Substitutions in a nanobody against precorrin-2 dehydrogenase/sirohydrochlorin ferrochelatase

Target, from Peptostreptococcus porci: MFFPMMIDIEQMKVLIVGGGKIAYRKYNNVAMYANNITIVAKSFNESFLKEEFLKDNTDVKLLEKGFELSDLDGYDMVYAATDDRALNMAISEHCHSKKILVNSVDNHENSSFINMG

Starting nanobody: QVQLVESGGGLVQTGDSLRLSCAASGRTISDYIMGWFRQAPGKERELVAAIGQSGSSTYYADFAKGRFTISRDNAKNMLYLRMSSLKPEDTAVYYCAAVESSLDYISRRREIYWGQGTQVTVSS

Predicted starting complex, target first:
Amino acid sequence: MFFPMMIDIEQMKVLIVGGGKIAYRKYNNVAMYANNITIVAKSFNESFLKEEFLKDNTDVKLLEKGFELSDLDGYDMVYAATDDRALNMAISEHCHSKKILVNSVDNHENSSFINMG
Amino acid sequence: QVQLVESGGGLVQTGDSLRLSCAASGRTISDYIMGWFRQAPGKERELVAAIGQSGSSTYYADFAKGRFTISRDNAKNMLYLRMSSLKPEDTAVYYCAAVESSLDYISRRREIYWGQGTQVTVSS
Repeated sequence: MFFPMMIDIEQMKVLIVGGGKIAYRKYNNVAMYANNITIVAKSFNESFLKEEFLKDNTDVKLLEKGFELSDLDGYDMVYAATDDRALNMAISEHCHSKKILVNSVDNHENSSFINMG
Repeated sequence: QVQLVESGGGLVQTGDSLRLSCAASGRTISDYIMGWFRQAPGKERELVAAIGQSGSSTYYADFAKGRFTISRDNAKNMLYLRMSSLKPEDTAVYYCAAVESSLDYISRRREIYWGQGTQVTVSS
């Protein structure tokens, strides 16, 4: 059951898994509030590699690599934002077992938190 | 600190092709988003193309789309730019760039490491 609260995420380590348009939107939303954001994806939508993005977003870490569940370890908050539903579920299950906050963009039932509209 | 040395520039004619190379040392480029930038006389340096750490993702400026191809060989620590259908407006100094993408450090600013550049001149 989701409990409404305001949480200060400025000092949290945030991971976004995915490199598509959904991941790009999640980054732009959370970038206003968090200072420690990493984005990991097998490939990035060109929006992440544009000169404007790279120059304007100097504190985000962009990792183009194959994703491994161990990549989740050490983060406080995770967005499972891939186009692979099975991977998003595996990310969510790993986060739940490790008590990492997780938002699965394709299924709120797999999420431990949701962003209020 | 990664060190970058460009090569392959020169004087060519409109319609010609060139392949630029960038040799890296000191650090492996596999940890960097890599890019080619150019600077024409009297203009600001501009991004030509960028490529992700694995080579899976690329970006091209509008003027480069369909004519230029960025590629990387992480095993050889090399970055490339194949330029075809060259035009006089492509005349510039071309720079290899390594974009810091790992912030294992207290600095919150992405650093860009630059080569010394290679001149490309395209005559009419």

The site spans a target strand (Lys61 to Glu64), helical residues including Leu49 and Leu54, and neighboring loops. The nanobody meets it mainly through its CDR2 and CDR3 loops. Numbering is sequential along each chain, not by an antibody scheme. All structures and binding effects here are computed, not measured. Each step modifies the parent sequence, the best design up to that point.

What happens when the binder's CDR2 takes Ser57 to Arg and Thr58 to Trp? Ser57 hydrogen-bonds to target Glu64 and the Phe44 backbone, while Thr58 grazes target Glu46 and Leu49.

Prediction: Affinity decreases sharply, and no reliable pose emerges. Two bulky side chains probably crowd the space fitted by serine and threonine.

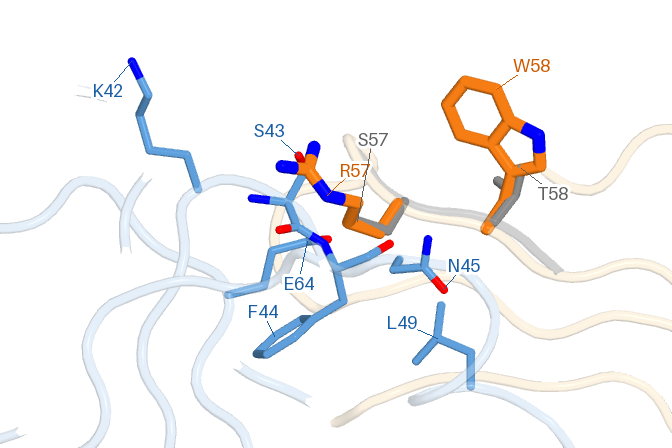
Ser57 to Arg and Thr58 to Trp overlaid on the parent's pose near target Phe44 and Glu64, with old side chains gray, new ones orange and target residues blue. Throughout, dashed lines are the polar contacts of just the one model drawn; the discussion ignores those that don't recur across predictions.

How do Leu103 to Val and Arg108 to Tyr fare in CDR3? The leucine rests against target Asp59, the arginine against target Asn35.

Prediction: The variant binds more weakly. Valine keeps the Asp59 contact, but tyrosine only brushes target Thr58 and Asp59. Losing Asn35, or a positive charge near Asp59, may contribute.

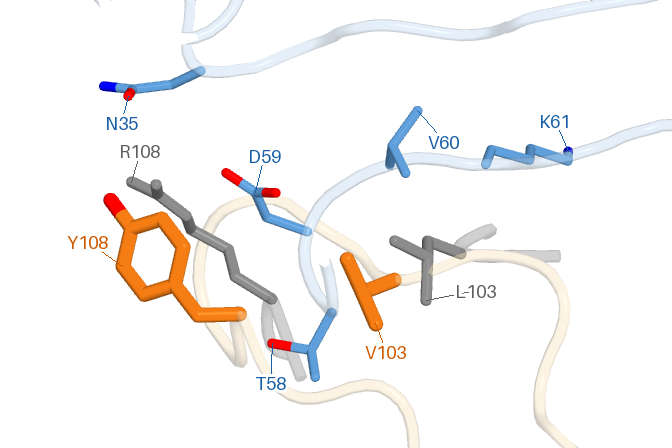
Leu103 to Val and Arg108 to Tyr near target Asn35 and Asp59.

What about Ser56 to Thr in CDR2 with Ser101 to Arg in CDR3? Ser56 contacts target Ser43, and its backbone hydrogen-bonds to target Glu64. Ser101 lightly touches the target strand.

Prediction: Affinity decreases. Thr56 keeps Ser43 but loses the Glu64 bond, perhaps because branching shifts the loop. Arg101 makes only glancing contacts, and small gains elsewhere apparently do not compensate.

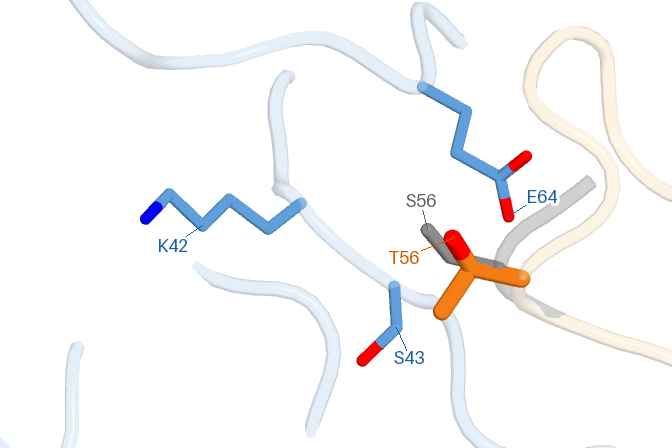
Ser56 to Thr beside target Ser43 and Glu64.

What follows from Gln53 to Arg and Leu103 to Gly? Gln53, in CDR2, hydrogen-bonds to the backbone of target Leu62 and Glu64, and Leu103 lies against target Asp59.

Prediction: Binding is much weaker, with no dependable pose. Arginine may not reproduce the amide's bonds, and glycine may loosen CDR3.

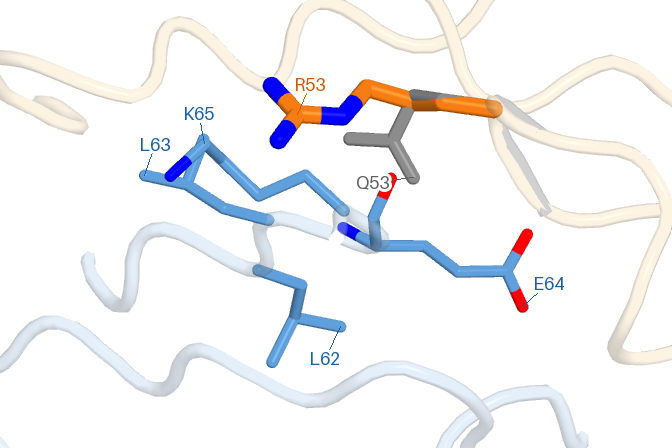
Gln53 to Arg overlaid on the parent's pose near target Leu62 and Glu64.

What do Arg109 to Lys and Arg110 to Gly do in CDR3? Arg109 skims target Thr58. Arg110 hydrogen-bonds to the target backbone at Leu54, Asn57 and Val60, and pairs backbone to backbone with Thr58.

Prediction: Affinity decreases greatly. Lys109 still skims Thr58, while Gly110 retains only the backbone pairing. Losing the arginine side chain's bonds is the likely cost.

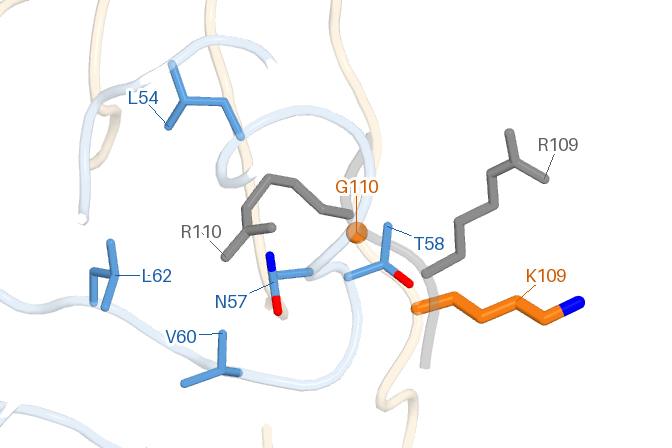
Arg109 to Lys and Arg110 to Gly near target Leu54, Asn57, Thr58 and Val60.

How does Ser57 to Thr combine with Arg110 to Leu? The serine bonds to target Phe44 and Glu64, the arginine to the target backbone from Leu54 to Val60.

Prediction: This variant binds far more weakly and has no trustworthy pose. Leucine's side chain cannot hydrogen-bond, and threonine's extra methyl may not fit.

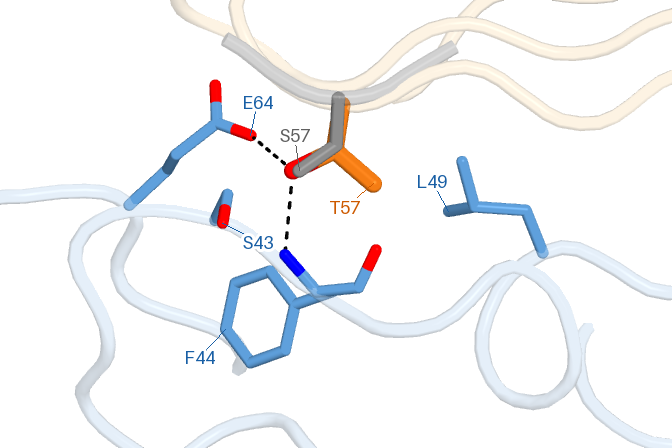
Ser57 to Thr near target Phe44 and Glu64.

What if the substitutions are Ser101 to Thr and Arg110 to Lys? Ser101 grazes target Lys61 to Leu63, and Arg110 makes its several backbone bonds.

Prediction: Affinity is essentially unchanged, and the parent sequence stays. Thr101 behaves like serine. Lys110 instead bonds to the backbone of target Phe53 and contacts Val60, which, with added contacts elsewhere, may offset the lost bonds.

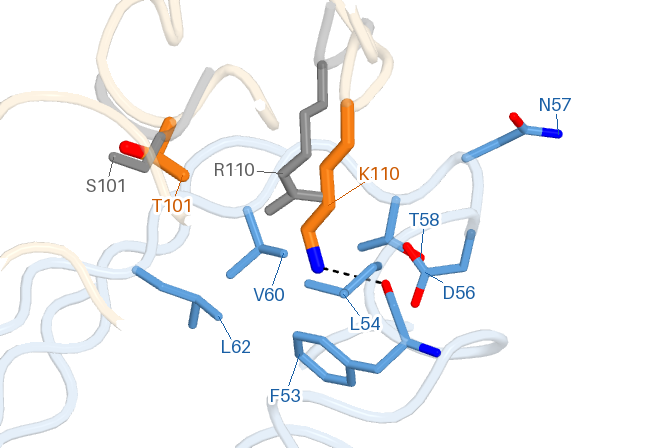
Ser101 to Thr and Arg110 to Lys near target Phe53, Val60 and Leu62.

What comes of Ser56 to Thr with Ser57 to Lys? Both serines hydrogen-bond to target Glu64, and they contact target Ser43 and Phe44 respectively.

Prediction: Affinity decreases steeply, leaving the pose uncertain. Lysine could in principle pair with glutamate, but probably lacks room here.

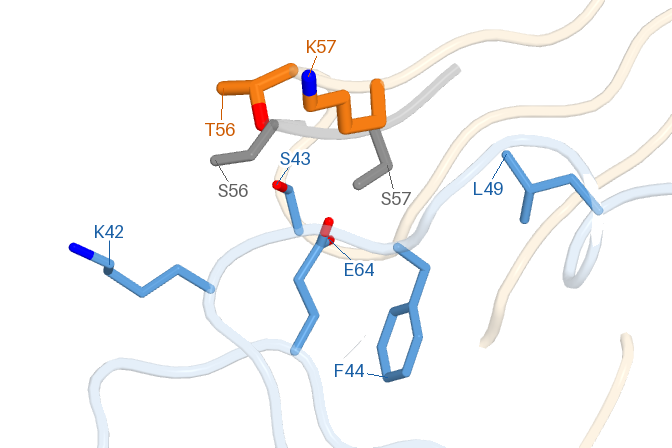
Ser56 to Thr and Ser57 to Lys near target Ser43, Phe44 and Glu64.

How does CDR2 respond to Gly55 to Lys and Tyr59 to Glu? The glycine backbone bonds to target Glu64, and the tyrosine lies across target Glu46, Leu49 and Lys50.

Prediction: The design binds much more weakly, without a credible pose. Lysine may strain the turn, while glutamate replaces a broad ring with negative charge near Glu46.

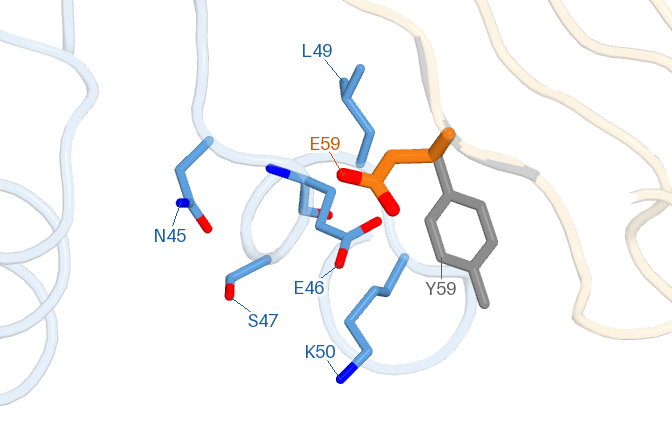
Tyr59 to Glu overlaid on the parent's pose near target Glu46, Leu49 and Lys50.

And Ala50 to Leu with Tyr59 to Val? Ala50, in CDR2, just reaches target Leu49, on the helix that Tyr59 covers.

Prediction: Affinity decreases markedly, and the pose is unresolved. Valine is probably too short to cover the helix, and leucine may fit poorly at position 50.

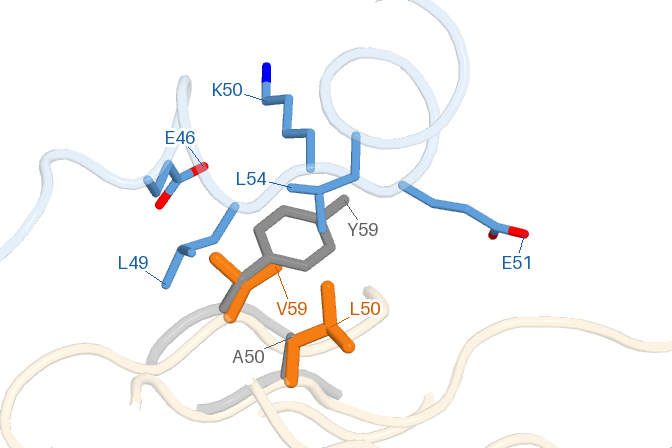
Ala50 to Leu and Tyr59 to Val near target Glu46, Leu49 and Lys50.

What results from Ala50 to Asn and Ser56 to Ala? Ala50 grazes target Leu49, while Ser56 contacts target Ser43 and bonds through its backbone to Glu64.

Prediction: The variant binds more tightly and becomes the parent sequence. Asn50 adds a hydrogen bond to the Leu49 backbone, a plausible source of the gain, although binder Leu47 loses its bond to target Glu51. Ala56 preserves both contacts, suggesting the hydroxyl is dispensable.

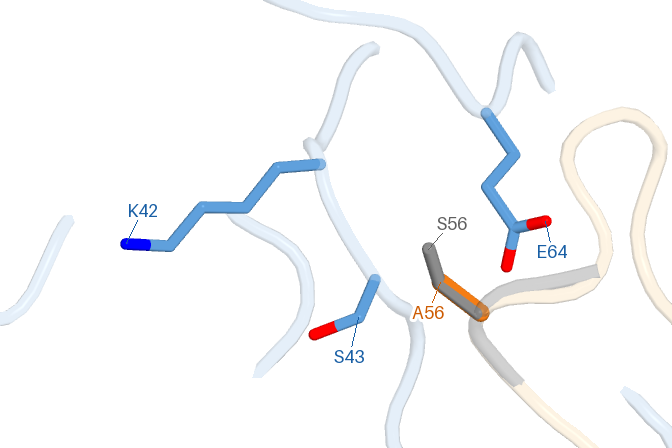
Ser56 to Ala beside target Ser43 and Glu64.

How do Gly52 to Asp and Tyr59 to Ile fare? Gly52, in CDR2, lightly touches target Leu49 and Glu64, and Tyr59 covers the Glu46 to Lys50 patch.

Prediction: Binding is far weaker, and no pose is convincing. Aspartate may repel Glu64, and isoleucine lacks the ring's reach.

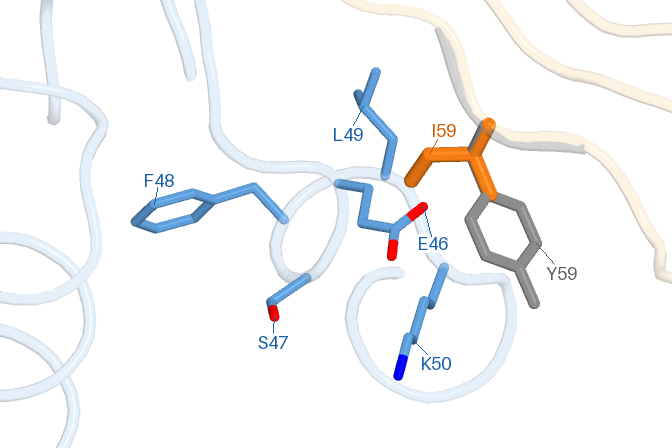
Tyr59 to Ile overlaid on the parent's pose near target Glu46, Leu49 and Lys50.

What about Ser101 to Val with Leu103 to Ser? Ser101 brushes target Val60 to Leu63, and Leu103 now rests on target Thr58 and Asp59.

Prediction: Affinity increases, and both substitutions are carried forward. Val101 packs against target Leu62 and pairs with its backbone, consistent with valine's preference for strands. Ser103 only grazes target Lys61, but binder Asp104 gains a salt bridge to it. These gains appear to outweigh contacts lost by binder Ile33, Gln53 and Arg110.

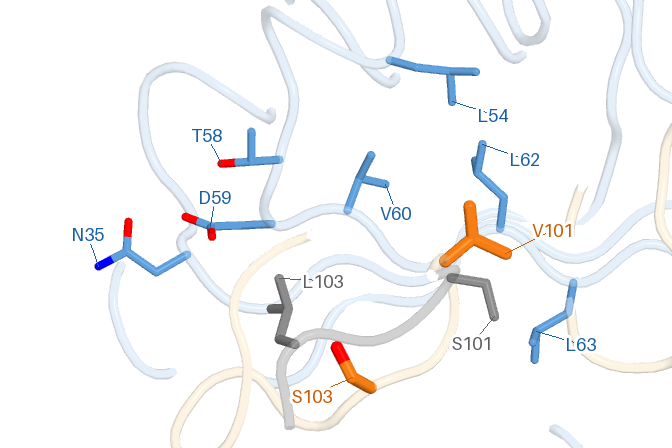
Ser101 to Val and Leu103 to Ser near target Asp59 and Leu62.

What is the effect of Gly52 to Thr and Ser102 to Asp? Gly52 skims target Leu49 and Glu64, and Ser102, in CDR3, skims target Lys61 and Leu63.

Prediction: Affinity decreases greatly. Thr52 contacts Leu49 and hydrogen-bonds to Glu64, and Asp102 meets Leu63. Yet binder Ile33 loses its packing on Leu49, as do Gln53 and Ser54 on Glu64, suggesting that the added bulk displaces neighbors.

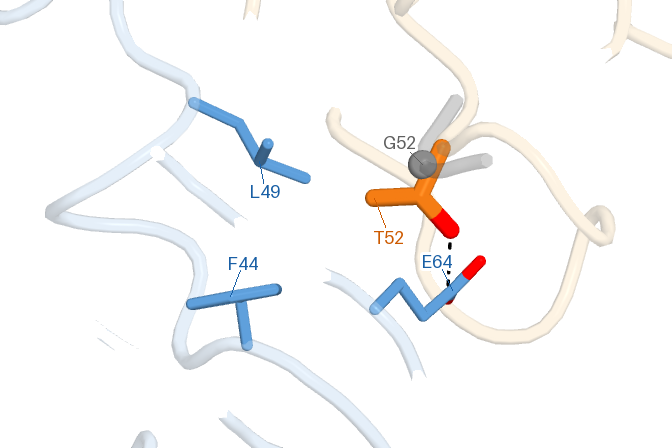
Gly52 to Thr near target Leu49 and Glu64.

What happens with Glu100 to Asp and Tyr105 to Arg? Neither original CDR3 residue contacts the target consistently.

Prediction: This design binds more tightly and becomes the parent sequence. Arg105 forms a salt bridge with target Asp59, the likeliest explanation. Asp100 makes no lasting contact, though an indirect effect remains possible.

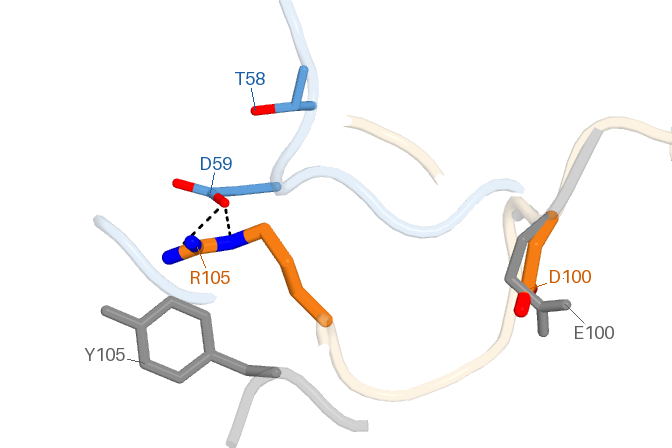
Glu100 to Asp and Tyr105 to Arg near target Thr58 and Asp59, with the old binder overlaid on the new pose.

How do Ala56 to Arg and Arg110 to Lys fare? Ala56 rests on target Ser43, and Arg110 bonds to the target backbone at Leu54, Asn57 and Val60.

Prediction: Affinity decreases sharply. Arg56 only brushes target Lys42, Ser43 and Glu64, and Lys110 has no stable contact. Lysine was tolerated earlier, so the bulk at position 56 or the altered CDR3 may account for the difference.

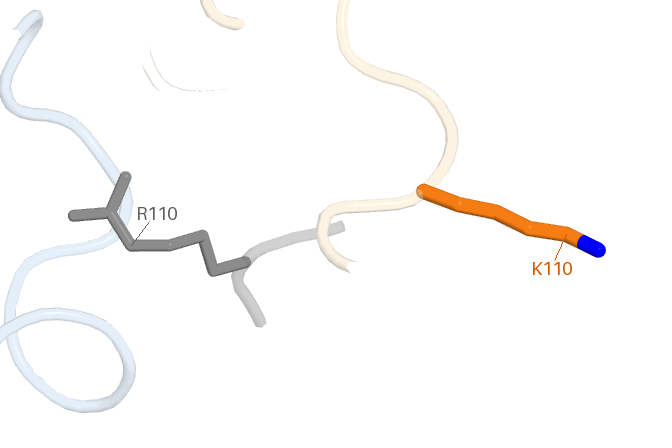
Arg110 to Lys, with the old binder overlaid on the new pose and no target residue close enough to draw.

The best design carries Ala50 to Asn, Ser56 to Ala, Glu100 to Asp, Ser101 to Val, Leu103 to Ser and Tyr105 to Arg. It is predicted to bind much more tightly than the starting nanobody, with a confidently modelled interface.

Final nanobody: QVQLVESGGGLVQTGDSLRLSCAASGRTISDYIMGWFRQAPGKERELVANIGQSGASTYYADFAKGRFTISRDNAKNMLYLRMSSLKPEDTAVYYCAAVDVSSDRISRRREIYWGQGTQVTVSS

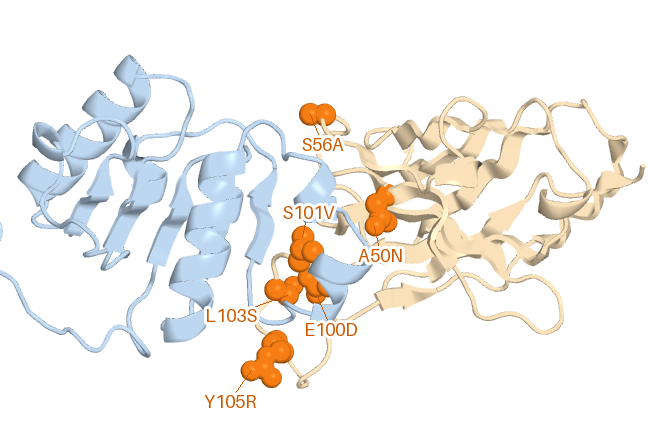
The final complex, with the target pale blue, the binder pale orange and changed side chains as orange spheres.

The predictions favor a compact CDR2 around target Glu64, with binder Gln53, Ser54, Gly55 and Ser57 supplying hydrogen bonds and small residues at 52 and 56. On the target helix, they favor the ring of binder Tyr59 and the amide of Asn50. In CDR3, they favor hydrophobic Val101 against target Leu62, acidic Asp104 opposite target Lys61, basic Arg105 opposite target Asp59, and Arg110 donating bonds to the target backbone.

They disfavor enlarging binder positions 52 or 55 to 57, replacing the ring at 59, and removing the hydrogen-bonding side chain at 110. Since every step pairs two substitutions, each single-position preference remains an inference.